# A nanobody against archaeal ribosomal protein eL30

A glutamate sits on a beta strand of eL30, an archaeal protein of the large ribosomal subunit, its acidic side chain set among valines, an isoleucine and nearby lysines. This strand and the neighboring loops form the site for a 126-residue nanobody.

Target sequence: MDMDRALKIAMRTGKVLLGAKEAIKSIKRGQAKVVVVASNCPSWIKEKLEGVKVIEYDGLNTELGPACGKPFAVSVLTIVDPGESGLVKGKEG

Starting nanobody: QVQLVESGGGPVEAGGSLRLSCAASGRTSSIDAMAWFRQAPGKEREFLSVLVDSLNFTSIADSVKGRFTMSRDPAKITVYLQMNGLKPEDTAVYYCAARRSSYYLRYTSASQYDDWGQGTQVTVSS

The predicted pose of the binder on its target:
Amino acid sequence: MDMDRALKIAMRTGKVLLGAKEAIKSIKRGQAKVVVVASNCPSWIKEKLEGVKVIEYDGLNTELGPACGKPFAVSVLTIVDPGESGLVKGKEG
Amino acid sequence: QVQLVESGGGPVEAGGSLRLSCAASGRTSSIDAMAWFRQAPGKEREFLSVLVDSLNFTSIADSVKGRFTMSRDPAKITVYLQMNGLKPEDTAVYYCAARRSSYYLRYTSASQYDDWGQGTQVTVSS
Repeated sequence: MDMDRALKIAMRTGKVLLGAKEAIKSIKRGQAKVVVVASNCPSWIKEKLEGVKVIEYDGLNTELGPACGKPFAVSVLTIVDPGESGLVKGKEG
Repeated sequence: QVQLVESGGGPVEAGGSLRLSCAASGRTSSIDAMAWFRQAPGKEREFLSVLVDSLNFTSIADSVKGRFTMSRDPAKITVYLQMNGLKPEDTAVYYCAARRSSYYLRYTSASQYDDWGQGTQVTVSS
């Protein structure tokens, strides 16, 4: 499943948080499974995303927003519950 | 620590199909992502596709979307690149690459990959 489709499914069937503030809070609460950042996400934000897997989306914030089904730019999004997207299919180790 | 061996390349006529395989051996449990790249003569290595196991997602480059498809066997140690509608501009050496687990992944960048195969030649005649 490609990333754009997976993100849209997670938005519809799971729990996805938008924005850096929500990402940082969810990491601190132990809820974040993976964080997706746009290629132009500021480095000071990325530095605060420790202790969680981070994937850099191949596109700017103006592309990541539409990729997850939003008409606005998104620099950071957080998967808390992947729903039916298949994202965060865990392998321990 | 991980050895990658590509196979399935060779000559093919334009419009034809090939299926490339990449078999991983060694410390395969450490692999988080496997990707396909290609390098045409005189050009830089080009990202084609990636499969990220821990996140169960795939991505494919826009330049080959609709023609190339990446998949893997159930054991997750062999990945495939199905190439349809081949064109002369697809002529290149095709490489398999593997990335060990990490906290940050920029999957389109060749520098992000730890292990590489020797490559398999695909030659598309007109």

All structures and binding outcomes here come from computational prediction, not from measurement. Residues are numbered sequentially along each chain, without an antibody numbering scheme. Each design is made from the best one so far, called the reference, and compared with it.

## Phenylalanine 57 to glycine

The binder's Phe57, in CDR2, rests against target Met3. The glycine variant is predicted to perform worse than the reference, and it cannot be placed reliably on the target. Removing the side chain probably leaves Met3 without hydrophobic cover.

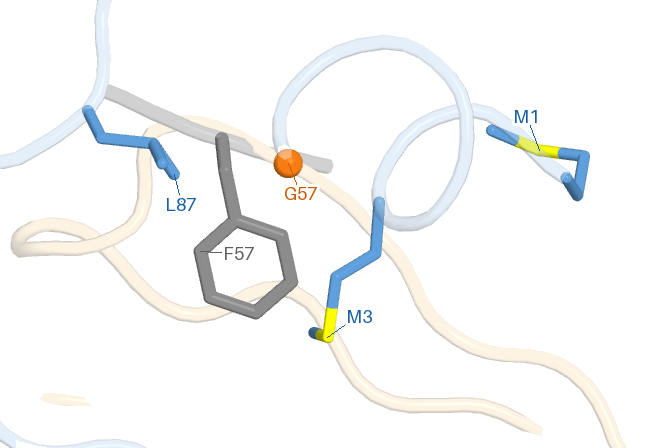
Phenylalanine 57 to glycine near target Met1, Met3 and Leu87, with the old side chain gray, the new residue orange and the target blue. The close-ups each come from a single predicted structure, whose polar contacts are dashed; the discussion ignores those that don't recur across predictions.

## Serine 54 to asparagine, arginine 106 to proline

The binder's Ser54 (CDR2) shares a backbone hydrogen bond with target Lys89, and its Arg106 (CDR3) forms a salt bridge with target Glu56. Swap in asparagine and proline, and predicted binding weakens. No dependable pose emerges. Proline may distort CDR3, though either mutation could be responsible.

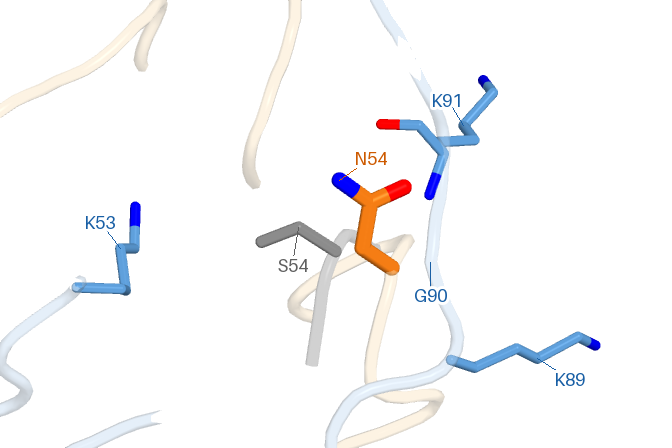
Serine 54 to asparagine, overlaid on the reference pose near target Lys53 and Lys89.

## Serine 102 to aspartate

The binder's Ser102, in CDR3, hydrogen-bonds through its backbone to target Lys53. Aspartate here seems unfavorable to predicted binding. An acid beside a lysine looks attractive, but the pose becomes uncertain, and the contacts offer no explanation.

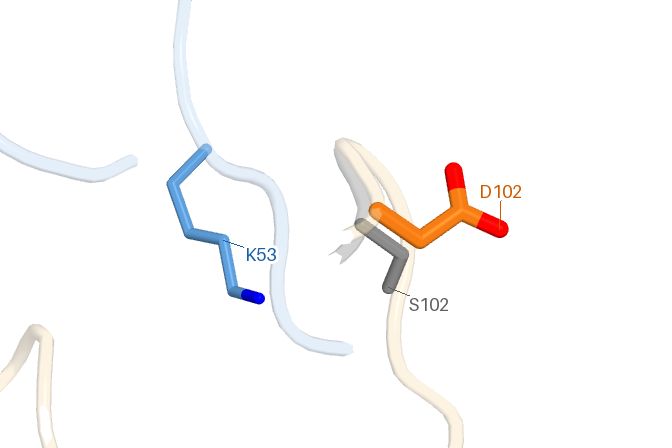
Serine 102 to aspartate beside target Lys53.

## Leucine 55 to methionine, asparagine 56 to threonine

In CDR2, the binder's Leu55 lies against target Val34, Lys53 and Ile55, while its Asn56 touches target Lys89 and hydrogen-bonds to the backbone of Gly86. Against the target, this double variant is expected to do worse than the reference. Its placement is unresolved; an altered hydrophobic fit or a lost amide hydrogen bond could be the cause.

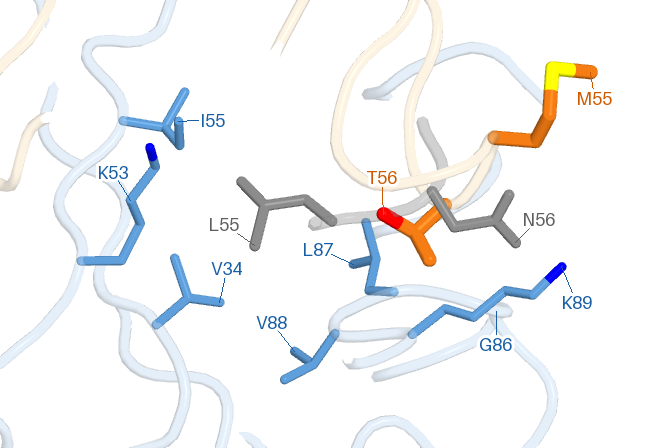
Leucine 55 to methionine and asparagine 56 to threonine, overlaid on the reference pose near target Val34, Ile55 and Gly86.

## Leucine 55 to valine, phenylalanine 57 to arginine

The binder's Leu55 and Phe57 cover target Val34, Ile55 and Met3 between them. With valine and arginine in their places, the nanobody is a weaker binder by prediction. It finds no settled orientation. Valine has less reach and arginine brings charge to a greasy surface, so both are plausible liabilities.

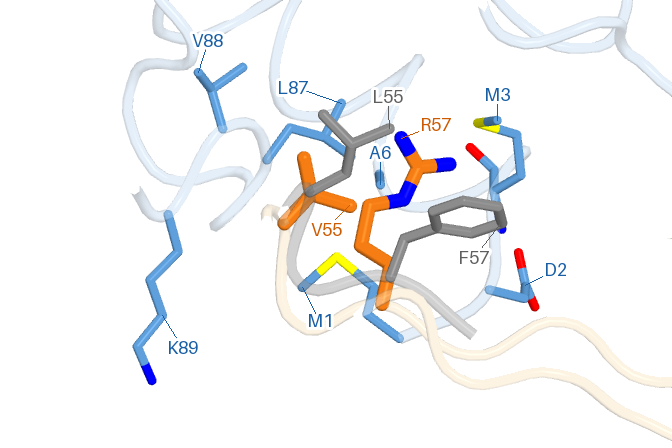
Leucine 55 to valine and phenylalanine 57 to arginine, overlaid on the reference pose near target Met3, Leu87 and Val88.

## Phenylalanine 57 to leucine, tyrosine 107 to aspartate

The binder's Phe57 touches target Met3, and its Tyr107, in CDR3, leans on target Ile55. The pair of mutations appears unfavorable to modelled binding, leaving the pose in doubt. Aspartate is the likelier culprit, since it replaces a ring with a negative charge near target Ile55 and the acidic Glu56 and Asp58.

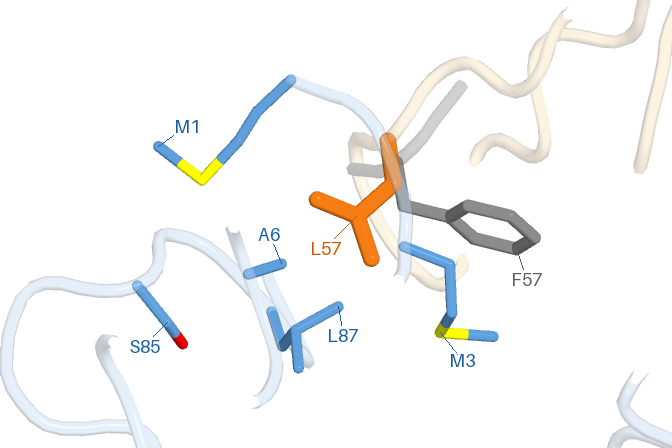
Phenylalanine 57 to leucine, overlaid on the reference pose near target Met3 and Leu87.

## Serine 54 to proline

The binder's Ser54 meets target Lys89 backbone to backbone. The proline variant is predicted to perform on par with the reference, which is kept. Pro54 now touches target Lys53, while binder Leu55 trades that lysine for target Leu87 and binder Ser102 loses its hydrogen bond. Gains and losses apparently cancel.

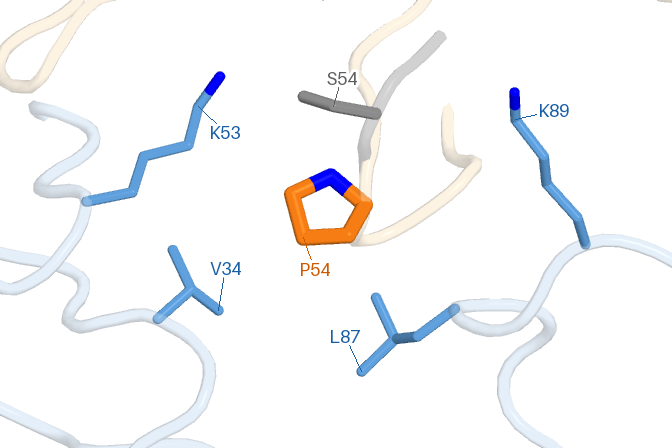
Serine 54 to proline near target Val34, Lys53, Leu87 and Lys89.

## Threonine 58 to isoleucine

The binder's Thr58, in CDR2, hydrogen-bonds to the backbone of target Met1. Swap in isoleucine, and the nanobody is expected to bind much like the reference, so threonine stays. Ile58 pairs its backbone with target Met1 and Met3, which suggests that the hydroxyl is dispensable.

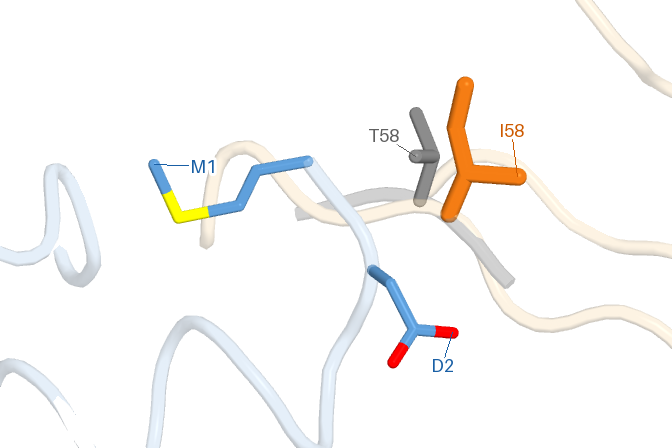
Threonine 58 to isoleucine beside target Met1 and Asp2.

## Tyrosine 104 to lysine

The binder's Tyr104, in CDR3, lies across target Val37, Lys46, Val54 and Glu56, and hydrogen-bonds to the glutamate. Lysine seems unfavorable to computed binding, and no trustworthy pose results. It could pair with Glu56, but probably covers the valines poorly and may be repelled by Lys46.

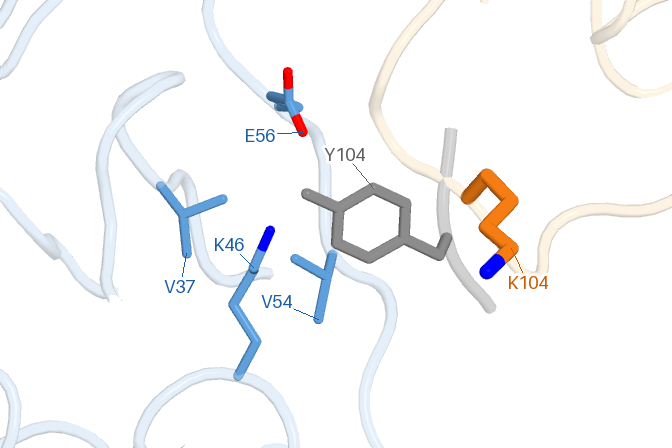
Tyrosine 104 to lysine, overlaid on the reference pose among target Val37, Lys46, Val54 and Glu56.

## Valine 52 to isoleucine, phenylalanine 57 to leucine

The binder's Val52, in CDR2, has no lasting contact with the target, while its Phe57 touches target Met3. This variant is predicted to perform better than the reference and replaces it.

Ile52 reaches target Ile55, and Leu57 touches both Met3 and Leu87 of the target. Binder Asn56 also gains a backbone hydrogen bond with target Met1. The two aliphatic side chains probably fill the hydrophobic patch more snugly, though the credit cannot be divided. Leucine is evidently tolerated at 57, which adds to the earlier suspicion of binder Asp107.

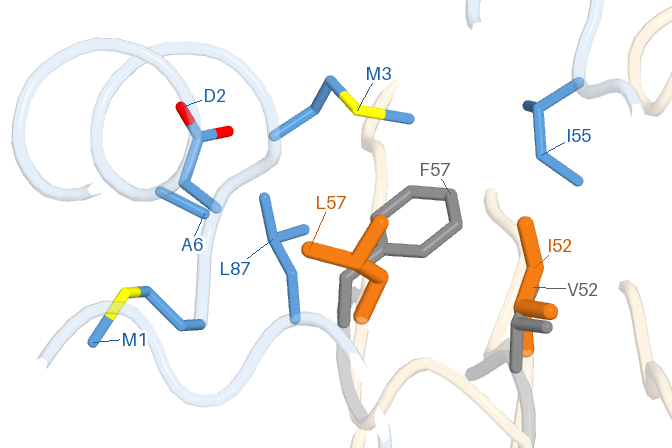
Valine 52 to isoleucine and phenylalanine 57 to leucine near target Met3, Ile55 and Leu87.

## Leucine 57 to phenylalanine, tyrosine 103 to arginine

The binder's Leu57 touches target Met3 and Leu87. Its Tyr103, in CDR3, covers target Gly51 and Val52 and pairs its backbone with Val54. Swap in phenylalanine and arginine, and predicted binding is weaker.

Phe57 keeps both partners. Arg103 retains the backbone pairing but leaves Gly51 and Val52 to hydrogen-bond with the backbone of target Leu49. The lost ring contact may matter, as may the backbone bonds that CDR2 loses with target Met1 and Met3.

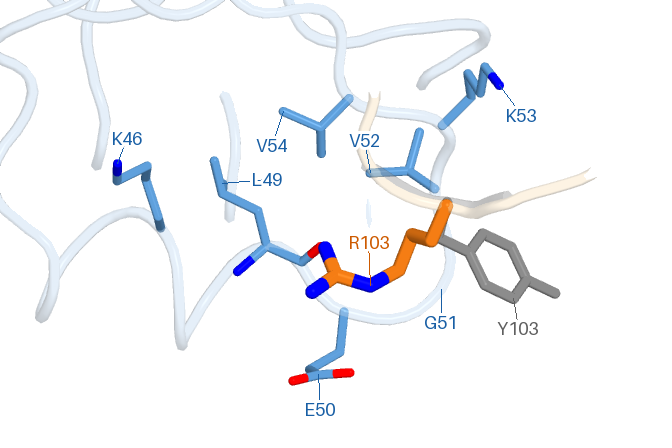
Tyrosine 103 to arginine near target Leu49, Gly51, Val52 and Val54.

## Threonine 108 to tryptophan

The binder's Thr108, in CDR3, touches only target Asp58. Tryptophan here seems highly favorable to predicted binding, and this design becomes the reference.

Trp108 spreads over target Ser39, Glu56 and Asp58 and hydrogen-bonds to the backbone of Glu56 and Tyr57. The broad ring likely covers surface that threonine cannot reach, outweighing the loss of the salt bridge between binder Arg106 and target Glu56.

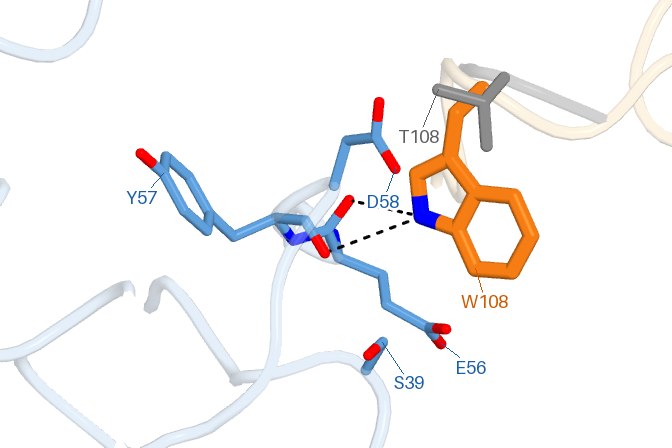
Threonine 108 to tryptophan beside target Ser39, Glu56, Tyr57 and Asp58.

## Serine 54 to aspartate, leucine 55 to methionine

The binder's Ser54 bonds to the backbone of target Lys89, and its Leu55 sits against target Val34 and Ile55. The double variant is predicted to perform far worse than the reference.

Asp54 only grazes target Lys53 and Lys89. Met55 keeps target Ile55 but exchanges Val34 for Leu87, and binder Leu105 loses touch with Ile55. Looser hydrophobic packing is a possible cause, though neither mutation is isolated.

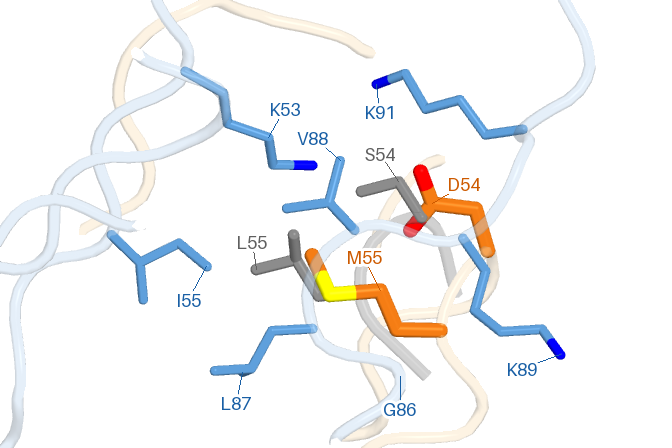
Serine 54 to aspartate and leucine 55 to methionine near target Lys53, Ile55, Leu87 and Lys89.

## Tyrosine 103 to arginine

The binder's Tyr103 covers target Gly51 and Val52, with its backbone paired to Val54. Swap in arginine alone, and the nanobody is expected to bind far more weakly.

Arg103 hydrogen-bonds to the backbone of target Lys46 and Leu49 and touches Val54, but the original contacts disappear. New polar bonds apparently cannot replace a flat ring on this loop. Arginine could therefore account for the earlier decline alongside binder Phe57.

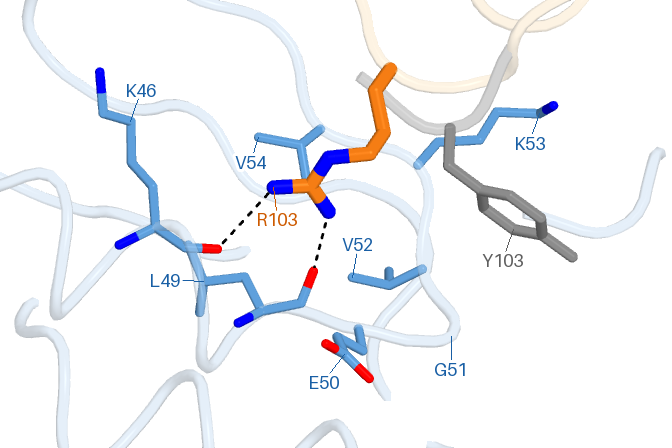
Tyrosine 103 to arginine near target Lys46, Leu49, Gly51 and Val54.

## Serine 54 to aspartate, tryptophan 108 to tyrosine

The binder's Ser54 pairs with the backbone of target Lys89, and its Trp108 spans target Ser39, Glu56 and Asp58. Together the mutations seem favorable to computed binding, and both pass into a new reference.

Asp54 forms a salt bridge with target Lys53. Tyr108 hydrogen-bonds to target Glu56 and lies along Glu56, Tyr57 and Asp58. Either may supply the gain. Since aspartate is accepted here, binder Met55 looks the likelier problem in their earlier pairing.

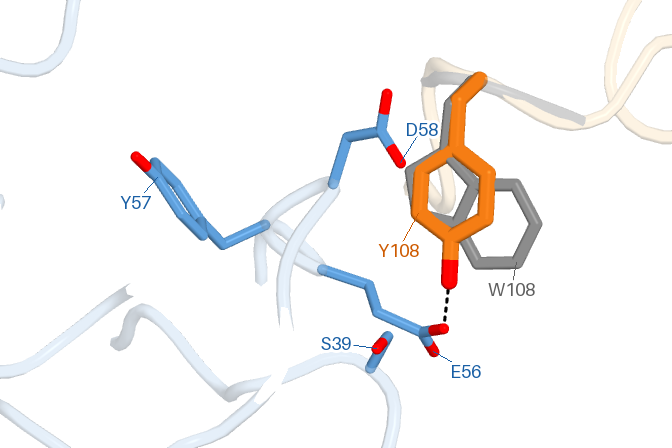
Tryptophan 108 to tyrosine beside target Ser39, Glu56, Tyr57 and Asp58.

## Isoleucine 52 to tyrosine, leucine 55 to tyrosine

The binder's Ile52 touches target Ile55, and its Leu55 touches target Val34, Ile55 and Leu87. With two tyrosines, the variant is predicted to do far worse than the reference.

The nanobody shifts on the target. Tyr52 reaches target Met3 as well as Ile55, but Tyr55 leaves Val34 and Ile55, touching only Leu87 and Val88. The salt bridge from binder Asp54 breaks. Two rings are probably too bulky for this patch.

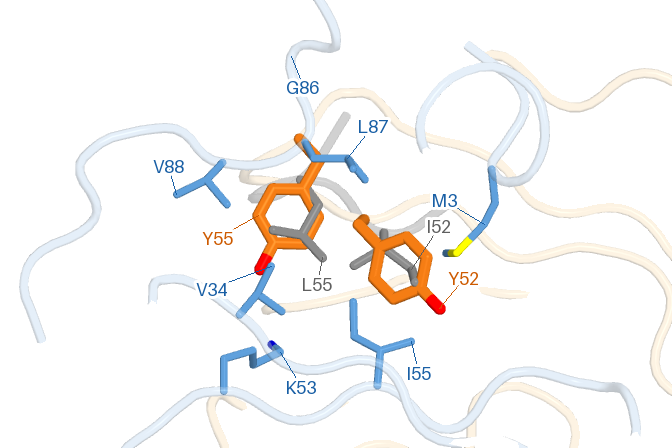
Isoleucine 52 to tyrosine and leucine 55 to tyrosine near target Met3, Val34, Ile55 and Leu87.

## Leucine 57 to phenylalanine, tyrosine 108 to serine

The binder's Leu57 touches target Met3 and Leu87, and its Tyr108 runs along target Glu56 to Asp58. Swap in phenylalanine and serine, and predicted binding falls sharply.

Phe57 adds a contact with target Met1, although binder Asn56 loses its backbone bond there. Ser108 reaches only target Asp58, much as threonine did. Losing the ring at 108 is the likelier cause, but phenylalanine may contribute.

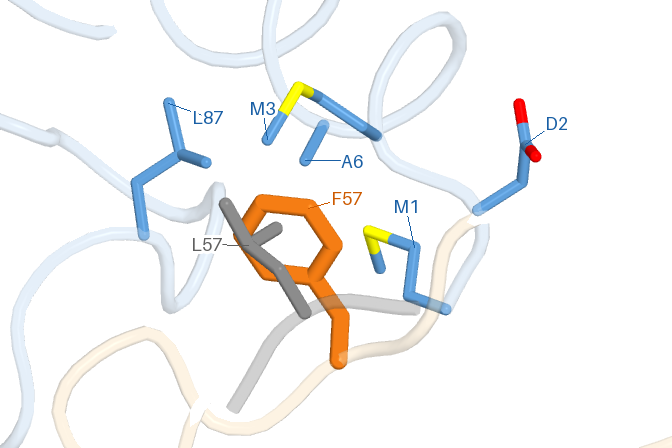
Leucine 57 to phenylalanine near target Met1, Met3 and Leu87.

## What eL30 wants from a binder

The best design carries valine 52 to isoleucine, serine 54 to aspartate, phenylalanine 57 to leucine and threonine 108 to tyrosine. It is predicted to bind far better than the starting nanobody, with a confidently modelled interface.

Final sequence: QVQLVESGGGPVEAGGSLRLSCAASGRTSSIDAMAWFRQAPGKEREFLSVLIDDLNLTSIADSVKGRFTMSRDPAKITVYLQMNGLKPEDTAVYYCAARRSSYYLRYYSASQYDDWGQGTQVTVSS

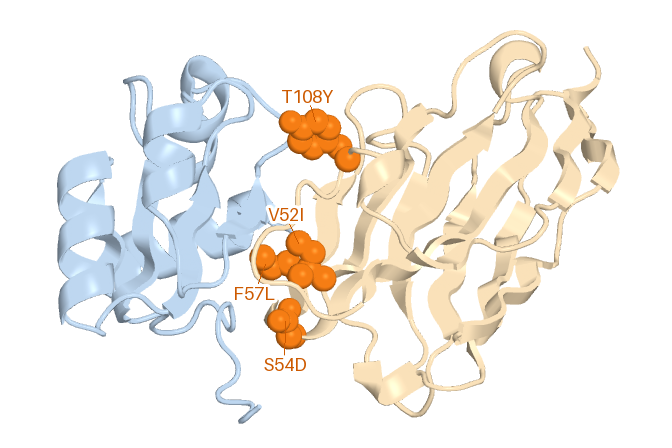
The final complex, with the target pale blue, the binder pale orange and the side chains that differ from the start as orange spheres.

The predictions favor a CDR3 that pairs its backbone with the target strand at Val54 and Glu56 and lays aromatic rings around it. Binder Tyr103 covers target Gly51 and Val52, Tyr104 hydrogen-bonds to target Glu56, and Tyr107 covers target Ile55. Binder position 108 favors tryptophan or tyrosine, large enough to span target Glu56 to Asp58.

In CDR2, the predictions favor medium aliphatic side chains: binder Ile52, Leu55 and Leu57 against target Met3, Val34, Ile55 and Leu87. Every design that replaces Leu55 fares worse, though each carries a second mutation. Nearby, binder Asp32 and Asp54 pair with target Lys53, and binder Asp53 with target Lys89.

On the binder, the predictions argue against arginine at 103, lysine at 104, aspartate at 102 and glycine at 57. Less certainly, they also disfavor aspartate at 107, a small side chain at 108 and paired tyrosines at 52 and 55.